# Exploring a minibinder's interface with a tetratricopeptide repeat protein

The target was a tetratricopeptide repeat protein from Lysinibacillus, or possibly one domain of it.

Target sequence: MVVKQMNEQVQQVNDLFLSGQVKESYQLAKEILGNDTAIAEEAYQVIQQHVAMLEANGYANMPQPTDDKAKQSKERTDGSYPERDVLAAYIGSQDDEQFGKVVDELLAGPIEAQANAYYTMAEYYVLAKEQDKASVQYAEAIKLQPNKALYWGAFAQFLNRHEGSPYLALRLIEEAILLDGMNPRWHYIQGNIFFQLVAATKNLSYLPALEEAWEKAKKRCTAKQISLKLDLEKSKDLLAQWKKQML

Starting minibinder: MSEIEIIKKAYRKVMKERPDAKIVDARVFEYDGFAFGAFLLEENGRKSILVIIVDPEGGNVLVVIIDSPEIQDINFFDLFEYDIVDLVEEELES

The two are predicted to dock like this:
Amino acid sequence: MVVKQMNEQVQQVNDLFLSGQVKESYQLAKEILGNDTAIAEEAYQVIQQHVAMLEANGYANMPQPTDDKAKQSKERTDGSYPERDVLAAYIGSQDDEQFGKVVDELLAGPIEAQANAYYTMAEYYVLAKEQDKASVQYAEAIKLQPNKALYWGAFAQFLNRHEGSPYLALRLIEEAILLDGMNPRWHYIQGNIFFQLVAATKNLSYLPALEEAWEKAKKRCTAKQISLKLDLEKSKDLLAQWKKQML
Amino acid sequence: MSEIEIIKKAYRKVMKERPDAKIVDARVFEYDGFAFGAFLLEENGRKSILVIIVDPEGGNVLVVIIDSPEIQDINFFDLFEYDIVDLVEEELES
Repeated sequence: MVVKQMNEQVQQVNDLFLSGQVKESYQLAKEILGNDTAIAEEAYQVIQQHVAMLEANGYANMPQPTDDKAKQSKERTDGSYPERDVLAAYIGSQDDEQFGKVVDELLAGPIEAQANAYYTMAEYYVLAKEQDKASVQYAEAIKLQPNKALYWGAFAQFLNRHEGSPYLALRLIEEAILLDGMNPRWHYIQGNIFFQLVAATKNLSYLPALEEAWEKAKKRCTAKQISLKLDLEKSKDLLAQWKKQML
Repeated sequence: MSEIEIIKKAYRKVMKERPDAKIVDARVFEYDGFAFGAFLLEENGRKSILVIIVDPEGGNVLVVIIDSPEIQDINFFDLFEYDIVDLVEEELES
């Protein structure tokens, strides 16, 4: 068996990204691409795609989290969070003061509530069809709370539903599965991303991974997860129809 | 009128009839072509989830209020769209 070795620079970029240090991952990737010292062509292309993916999803404009990580939960009470007015408009009250209070309470709360506020902003931008802005907010939620599988999985689902990069979506859903692998939702989304890849590339080698992902989702569904089970069966029917048309 | 504005209008109508309720958190998403707004409310020490569902074709609006015992201990921050849809369907079946 031949074990494919990962380039050390690709590993460093990936390790930063997977640890939630997305801005640092981006900056390192840009630095590697800016150097003309010897790097394998395959590794250069992987890093170039990583940079292109992050720029398309707005990561280049994210705040620098490293300087403020030790202060995140206690020092975000001054109302400096971006897009506050967007959250106020979204929550829908009869006056702006009530909106402001809810937003201020979330942003002044523990880091979990702060991350939820960014996640809520991402949800608003998805519904408002502002896809690039949604991506930035998902990334901020992940940066604030990288241990929460929901944010990784929701970002992956967003990319899958809105014709985002399937390669970024695969990496995001893999993290959700690593954090919360008994949750059937992540395995279902992973299968959907593989279906996107099969349909886009005609590379049938993704089909075994697709079918394994949906089988894992089916096995993990509980009796109460009725909507997920129904969607899983609809997706299996769509795949069967797609196979019939392609074969 | 956008689906967000329809959700806001329906929210205002419900909250006029519930002056002691205050919003704690909110979610929006699209499921099966319908727009959902889900609002965690607290009223007199009890939690409820107000769900507003907008039909994409005519702006028809369904309002569901979930105040069953099981949602009192629920962590709203952990809910995904499928969880909210299943809560709505369970409420409509009761």

The 94-residue starting design lay across a mostly helical surface. Its first helix and first strand met the region around the target's Glu123, Tyr124 and Leu127. A loop and its third helix, spanning binder residues 77 to 86, ran from the target's Lys148 past Arg185 to Ser227 and Asp231.

All structures and binding outcomes here were predicted from modeled complexes, not measured.

## 1. Ile71Val and Tyr82Trp

Together, Ile71Val and Tyr82Trp made the design more likely to bind, by the model. Binder position 71 had no steady target contact either way. In the third helix, Tyr82 had rested against the target's Arg185, Ser227, Leu228 and Asp231. Tryptophan kept a hydrogen bond to Asp231, reached Tyr188 and Ile189, and added a backbone hydrogen bond to Ser227. Its larger ring plausibly filled this site better, although the substitutions were not separated. Both were carried forward.

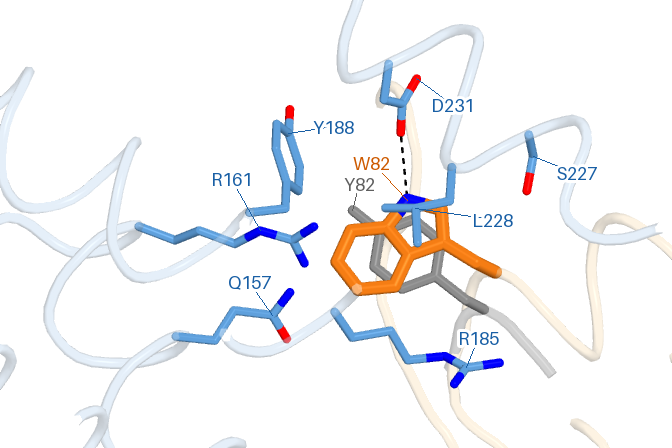
Tyr82Trp near the target's Arg185, Tyr188, Ser227 and Asp231, with the old side chain gray, the new one orange and target residues blue. Here and below, any dashes link polar atoms that lie close in one sampled model; the discussion ignores those that don't recur across predictions.

## 2. Tyr11Asn and Asp78Trp

Combining Tyr11Asn with Asp78Trp left the variant far less likely to bind in the model than the best design so far. In the first helix, the smaller asparagine only grazed the target's Ile91, where tyrosine had packed. In the loop, Asp78's salt bridge to the target's Lys148 vanished, and the uncharged tryptophan found no steady partner. Either loss could have contributed.

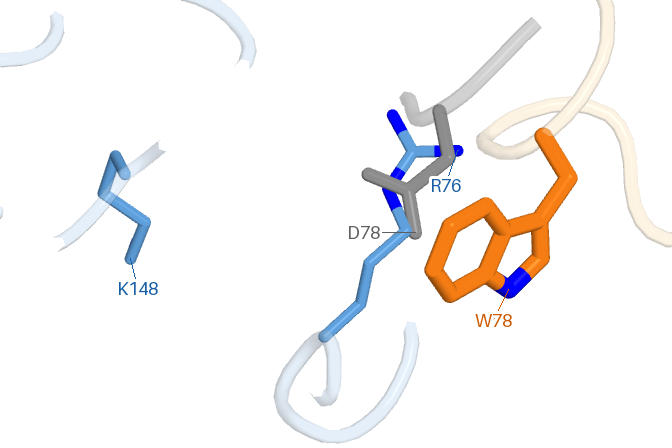
Asp78Trp with the target's Arg76 and Lys148.

## 3. Phe39Tyr and Trp82Tyr

With Phe39Tyr and Trp82Tyr, the model judged binding less likely. The added hydroxyl at position 39, in the binder's second strand, came with looser contact to the target's Ile91. Restoring tyrosine at 82 gave up packing on the target's Arg185 and Ile189 and the hydrogen bonds to Ser227 and Asp231. This fitted a preference for tryptophan without isolating it, and Trp82 stayed.

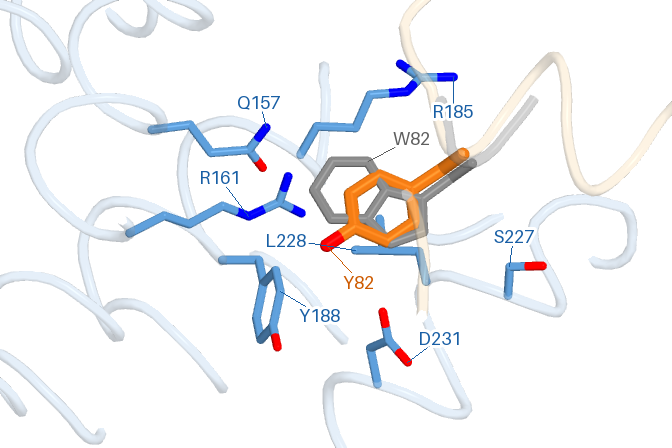
Trp82Tyr among the target's Arg185, Tyr188, Ser227, Leu228 and Asp231.

## 4. Ile23Glu and Arg27Lys

The variant carrying Ile23Glu and Arg27Lys, both in the first strand, was predicted to be less likely to bind. Position 23 still lay against the target's Ala88. Arg27 had hydrogen-bonded to the target's Tyr119 and formed a salt bridge with Glu123, whereas lysine merely brushed Tyr119. The binder's Val28 also lost its backbone hydrogen bond to Glu123. Positive charge alone may not replace arginine's broad, hydrogen-bonding tip.

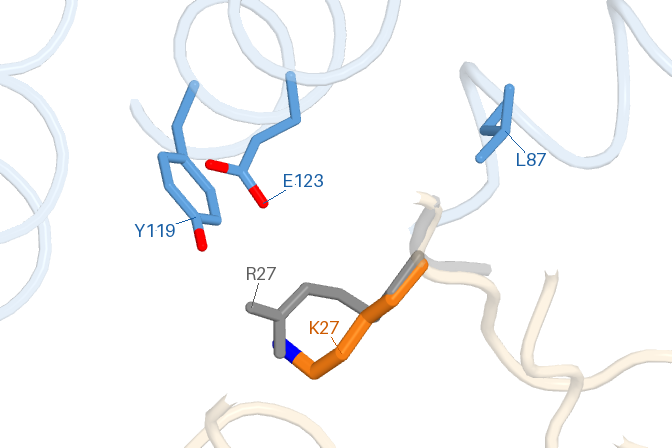
Arg27Lys beside the target's Tyr119 and Glu123.

## 5. Val24Ile

Val24Ile left the modeled likelihood of binding about the same. This first-strand valine had only skimmed the target's Glu83 and Asp85, and isoleucine made no steady contact, so the extra carbon seemed to have little to offer. Valine was retained.

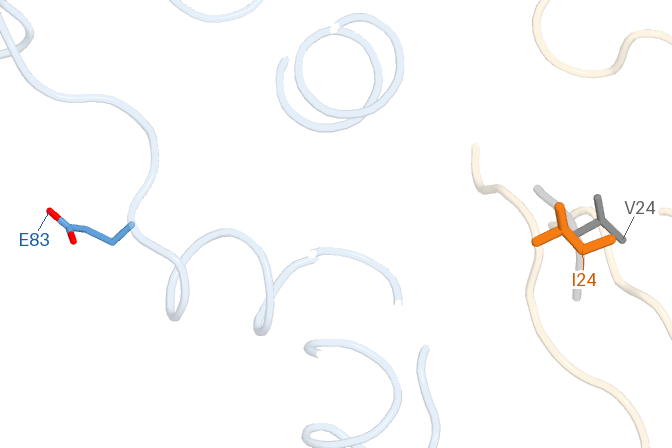
Val24Ile near the target's Glu83.

## 6. Arg27Trp and Val28His

The model rated Arg27Trp with Val28His much less likely to bind. Tryptophan still hydrogen-bonded to the target's Tyr119 but could not form a salt bridge with Glu123. Histidine kept valine's contact with the target's Leu127, while losing the packing on Leu87 and Glu123 and the backbone hydrogen bond to Glu123. As in variant 4, a poorer outcome accompanied the strand losing its hold on that glutamate.

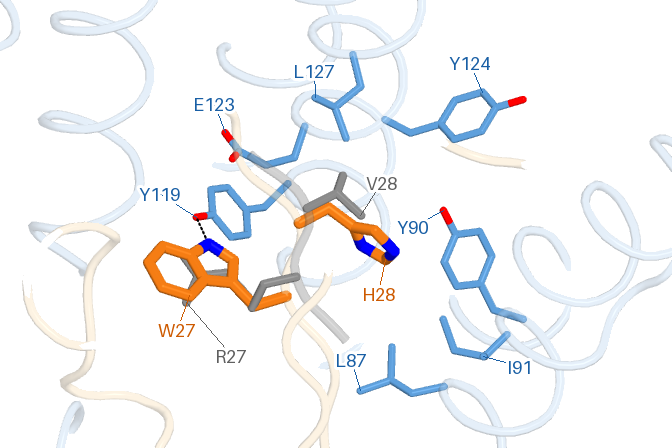
Arg27Trp and Val28His facing the target's Tyr119, Glu123, Tyr124 and Leu127.

## 7. Asp83Phe

Binding became far less likely, by the model, with Asp83Phe alone. The binder's third-helix aspartate had formed a salt bridge with the target's Arg185, which phenylalanine hardly reached. Some distant contacts also disappeared, but the simplest reading is that this arginine favors an opposing negative charge.

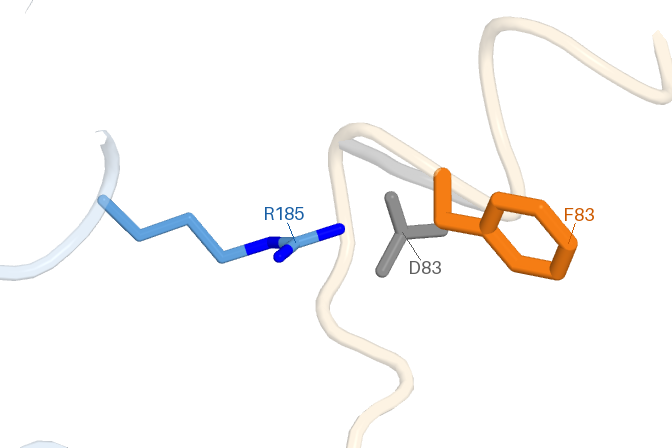
Asp83Phe next to the target's Arg185.

## 8. Asp86Thr

Asp86Thr produced a variant the model considered much less likely to bind. Further along the third helix, Asp86 had hydrogen-bonded to the backbone of the target's Ile226 and Ser227 and to the serine's side chain. Threonine kept the Ser227 bonds but lost the Ile226 bond and the packing on both residues. A single hydroxyl was apparently a poor substitute for a carboxylate, whose oxygens can accept hydrogen bonds from neighboring donors at once.

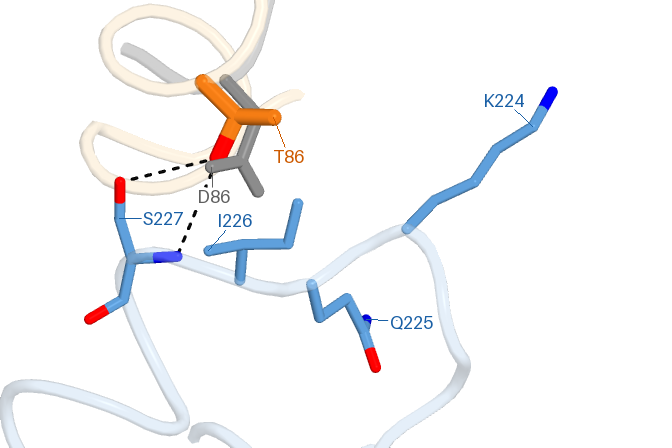
Asp86Thr against the target's Lys224, Gln225, Ile226 and Ser227.

## 9. Ala26His

After Ala26His, the design was more likely to bind according to the model. Alanine, in the first strand, had sat against the target's Leu87 and Ala88. Histidine instead nestled among Phe99, Val102 and Tyr124, hydrogen-bonding to Tyr124 and, through its backbone, to Thr120.

The pose shifted too: the binder's Lys8 and Tyr11 now lay against the target's Phe99, while Tyr11 left Ile91. The gain may have come from both the ring filling a largely hydrophobic site and this wider rearrangement. His26 joined the best design so far.

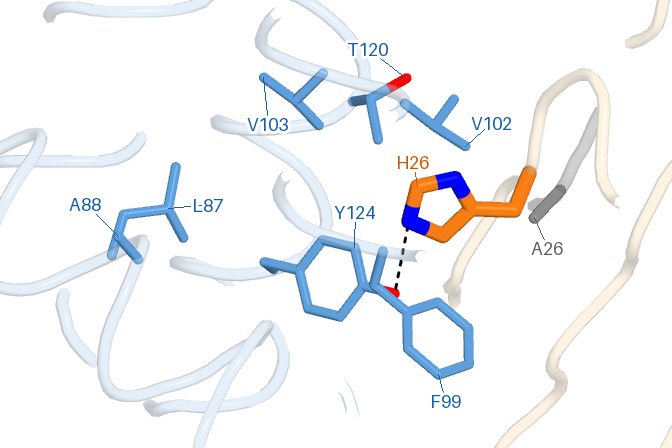
Ala26His with the target's Leu87, Ala88, Phe99, Val102, Thr120 and Tyr124.

## 10. Asp25Ala

The neighboring substitution Asp25Ala raised the predicted likelihood of binding. Aspartate had hydrogen-bonded to the target's Asn116, while alanine only lightly touched Val102, so the contacts did not explain the gain. Possibly, holding a charge near the target's hydrophobic Val102 and Leu106 had cost more than the bond returned. Ala25 was kept.

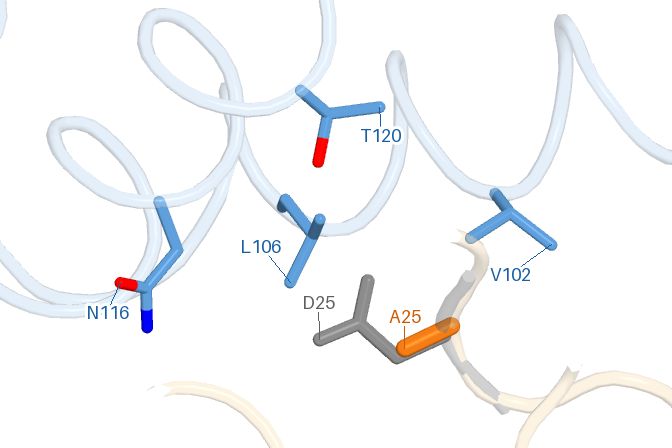
Asp25Ala near the target's Val102, Leu106, Asn116 and Thr120.

## 11. Lys8Arg and His26Phe

With Lys8Arg and His26Phe, the variant was about as likely to bind, by the model, as the best design so far. In the first helix, arginine traded lysine's hydrogen bonds to the backbone of the target's Tyr90 and Ile91 for a salt bridge with Asp96. Phenylalanine lost histidine's hydrogen bonds to the target's Phe99 and Tyr124 but packed against Phe99, Val102, Val103 and Thr120. Either ring may suit this site, although the substitutions could have offset each other. Neither was adopted.

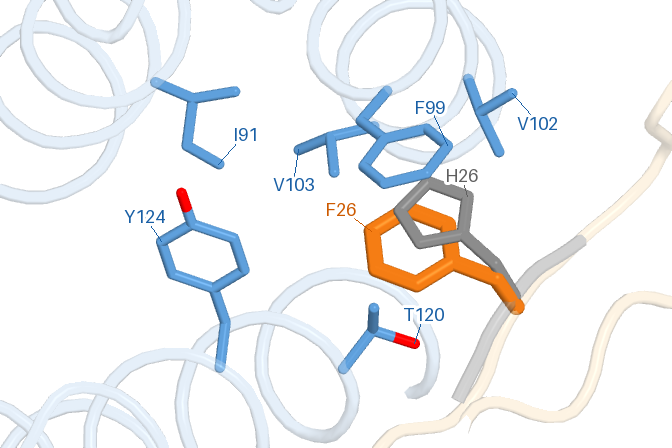
His26Phe among the target's Phe99, Val102, Val103, Thr120 and Tyr124.

## 12. Ile7Leu and Phe77Leu

Ile7Leu plus Phe77Leu made little difference to how likely the model found binding. First-helix position 7 went from grazing the target's Leu127 to having no steady contact. In the loop, Leu77 stayed against the target's Asn116 but lost phenylalanine's packing on Tyr119 and backbone hydrogen bond to Lys148. The binder's Arg27 gained a hydrogen bond to Asn116, perhaps compensating. The best design so far was unchanged.

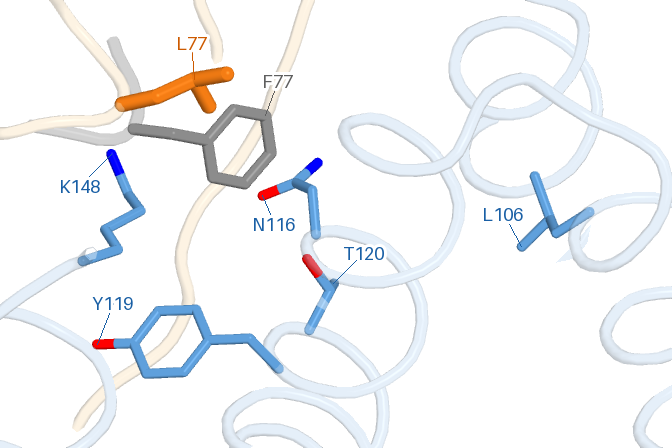
Phe77Leu beside the target's Asn116, Tyr119 and Lys148.

## 13. Phe39Met

The modeled chance of binding held roughly steady with Phe39Met. In the shifted pose, the binder's Phe39 leaned on the target's Phe99, and methionine did likewise. A flexible nonpolar side chain seemed able to stand in for the ring, but with no clear gain, Phe39 remained.

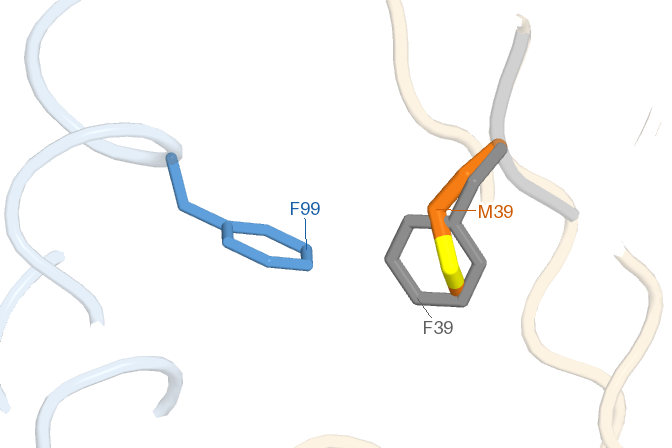
Phe39Met against the target's Phe99.

## 14. Tyr31Phe and Asp86Leu

Pairing Tyr31Phe with Asp86Leu made binding far less likely in the model. Without its hydroxyl, first-strand residue 31 lost its hydrogen bond to the target's Asp231. Leucine at 86 touched the target's Lys224 but made none of aspartate's bonds to Ile226 and Ser227, and the binder's Trp82 lost its backbone bond to Ser227. Variant 8 suggested that losing Asp86 could account for much of the drop, leaving Tyr31's share uncertain.

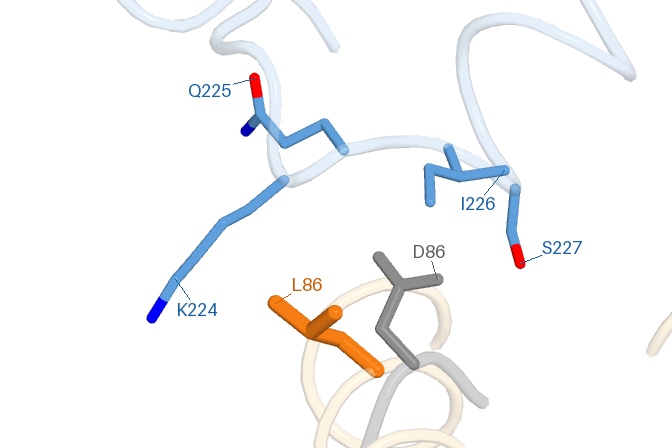
Asp86Leu near the target's Lys224, Ile226 and Ser227.

## 15. Asp86Trp

By the model, Asp86Trp was much less likely to bind. Tryptophan packed against the target's Lys224 and Ile226 and hydrogen-bonded to the Lys224 backbone, but aspartate's bonds to Ile226 and Ser227 were gone, as was the bond from the binder's Trp82 to Ser227. Threonine, leucine and tryptophan all disrupted this network, suggesting that it depends on a compact carboxylate.

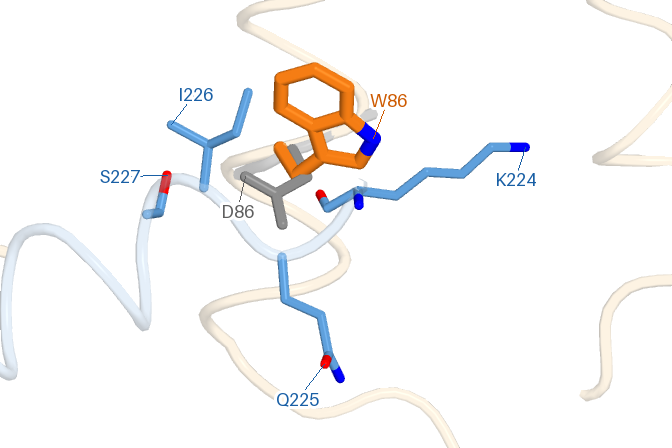
Asp86Trp alongside the target's Lys224, Gln225, Ile226 and Ser227.

## What this target wants from a binder

The best design overall was variant 10, carrying Asp25Ala, Ala26His, Ile71Val and Tyr82Trp. The model gave it a confident interface and rated it far more likely to bind than the starting design.

Final sequence: MSEIEIIKKAYRKVMKERPDAKIVAHRVFEYDGFAFGAFLLEENGRKSILVIIVDPEGGNVLVVIIDSPEVQDINFFDLFEWDIVDLVEEELES

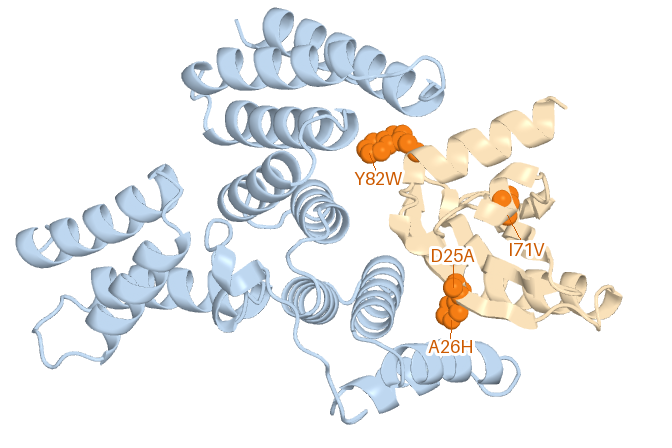
The final complex, with the target pale blue, the binder pale orange and side chains that differ from the start shown as orange spheres.

Along the binder's third helix, the predictions favor Asp83 opposite the target's Arg185 and Asp86 against Ile226 and Ser227. These had the clearest support, since single substitutions at either sharply lowered predicted binding. Tryptophan appears preferable at binder position 82, beside the target's Tyr188 and Ile189, though it was never tested alone.

Along the first strand, the predictions favor a ring at 26, histidine or possibly phenylalanine, against the target's Phe99 and Val102, with a small, uncharged alanine at 25. Paired substitutions also argue for keeping the binder's Arg27 and Val28 at the target's Glu123, Asp78 at Lys148 and, more tentatively, Tyr11 and Tyr31. Binder positions 7, 24, 39 and 77 tolerated the nonpolar swaps tried.

Above all, the predictions favor adding packing where there is room, and avoiding bulky or hydrophobic replacements for the charged side chains that anchor the interface.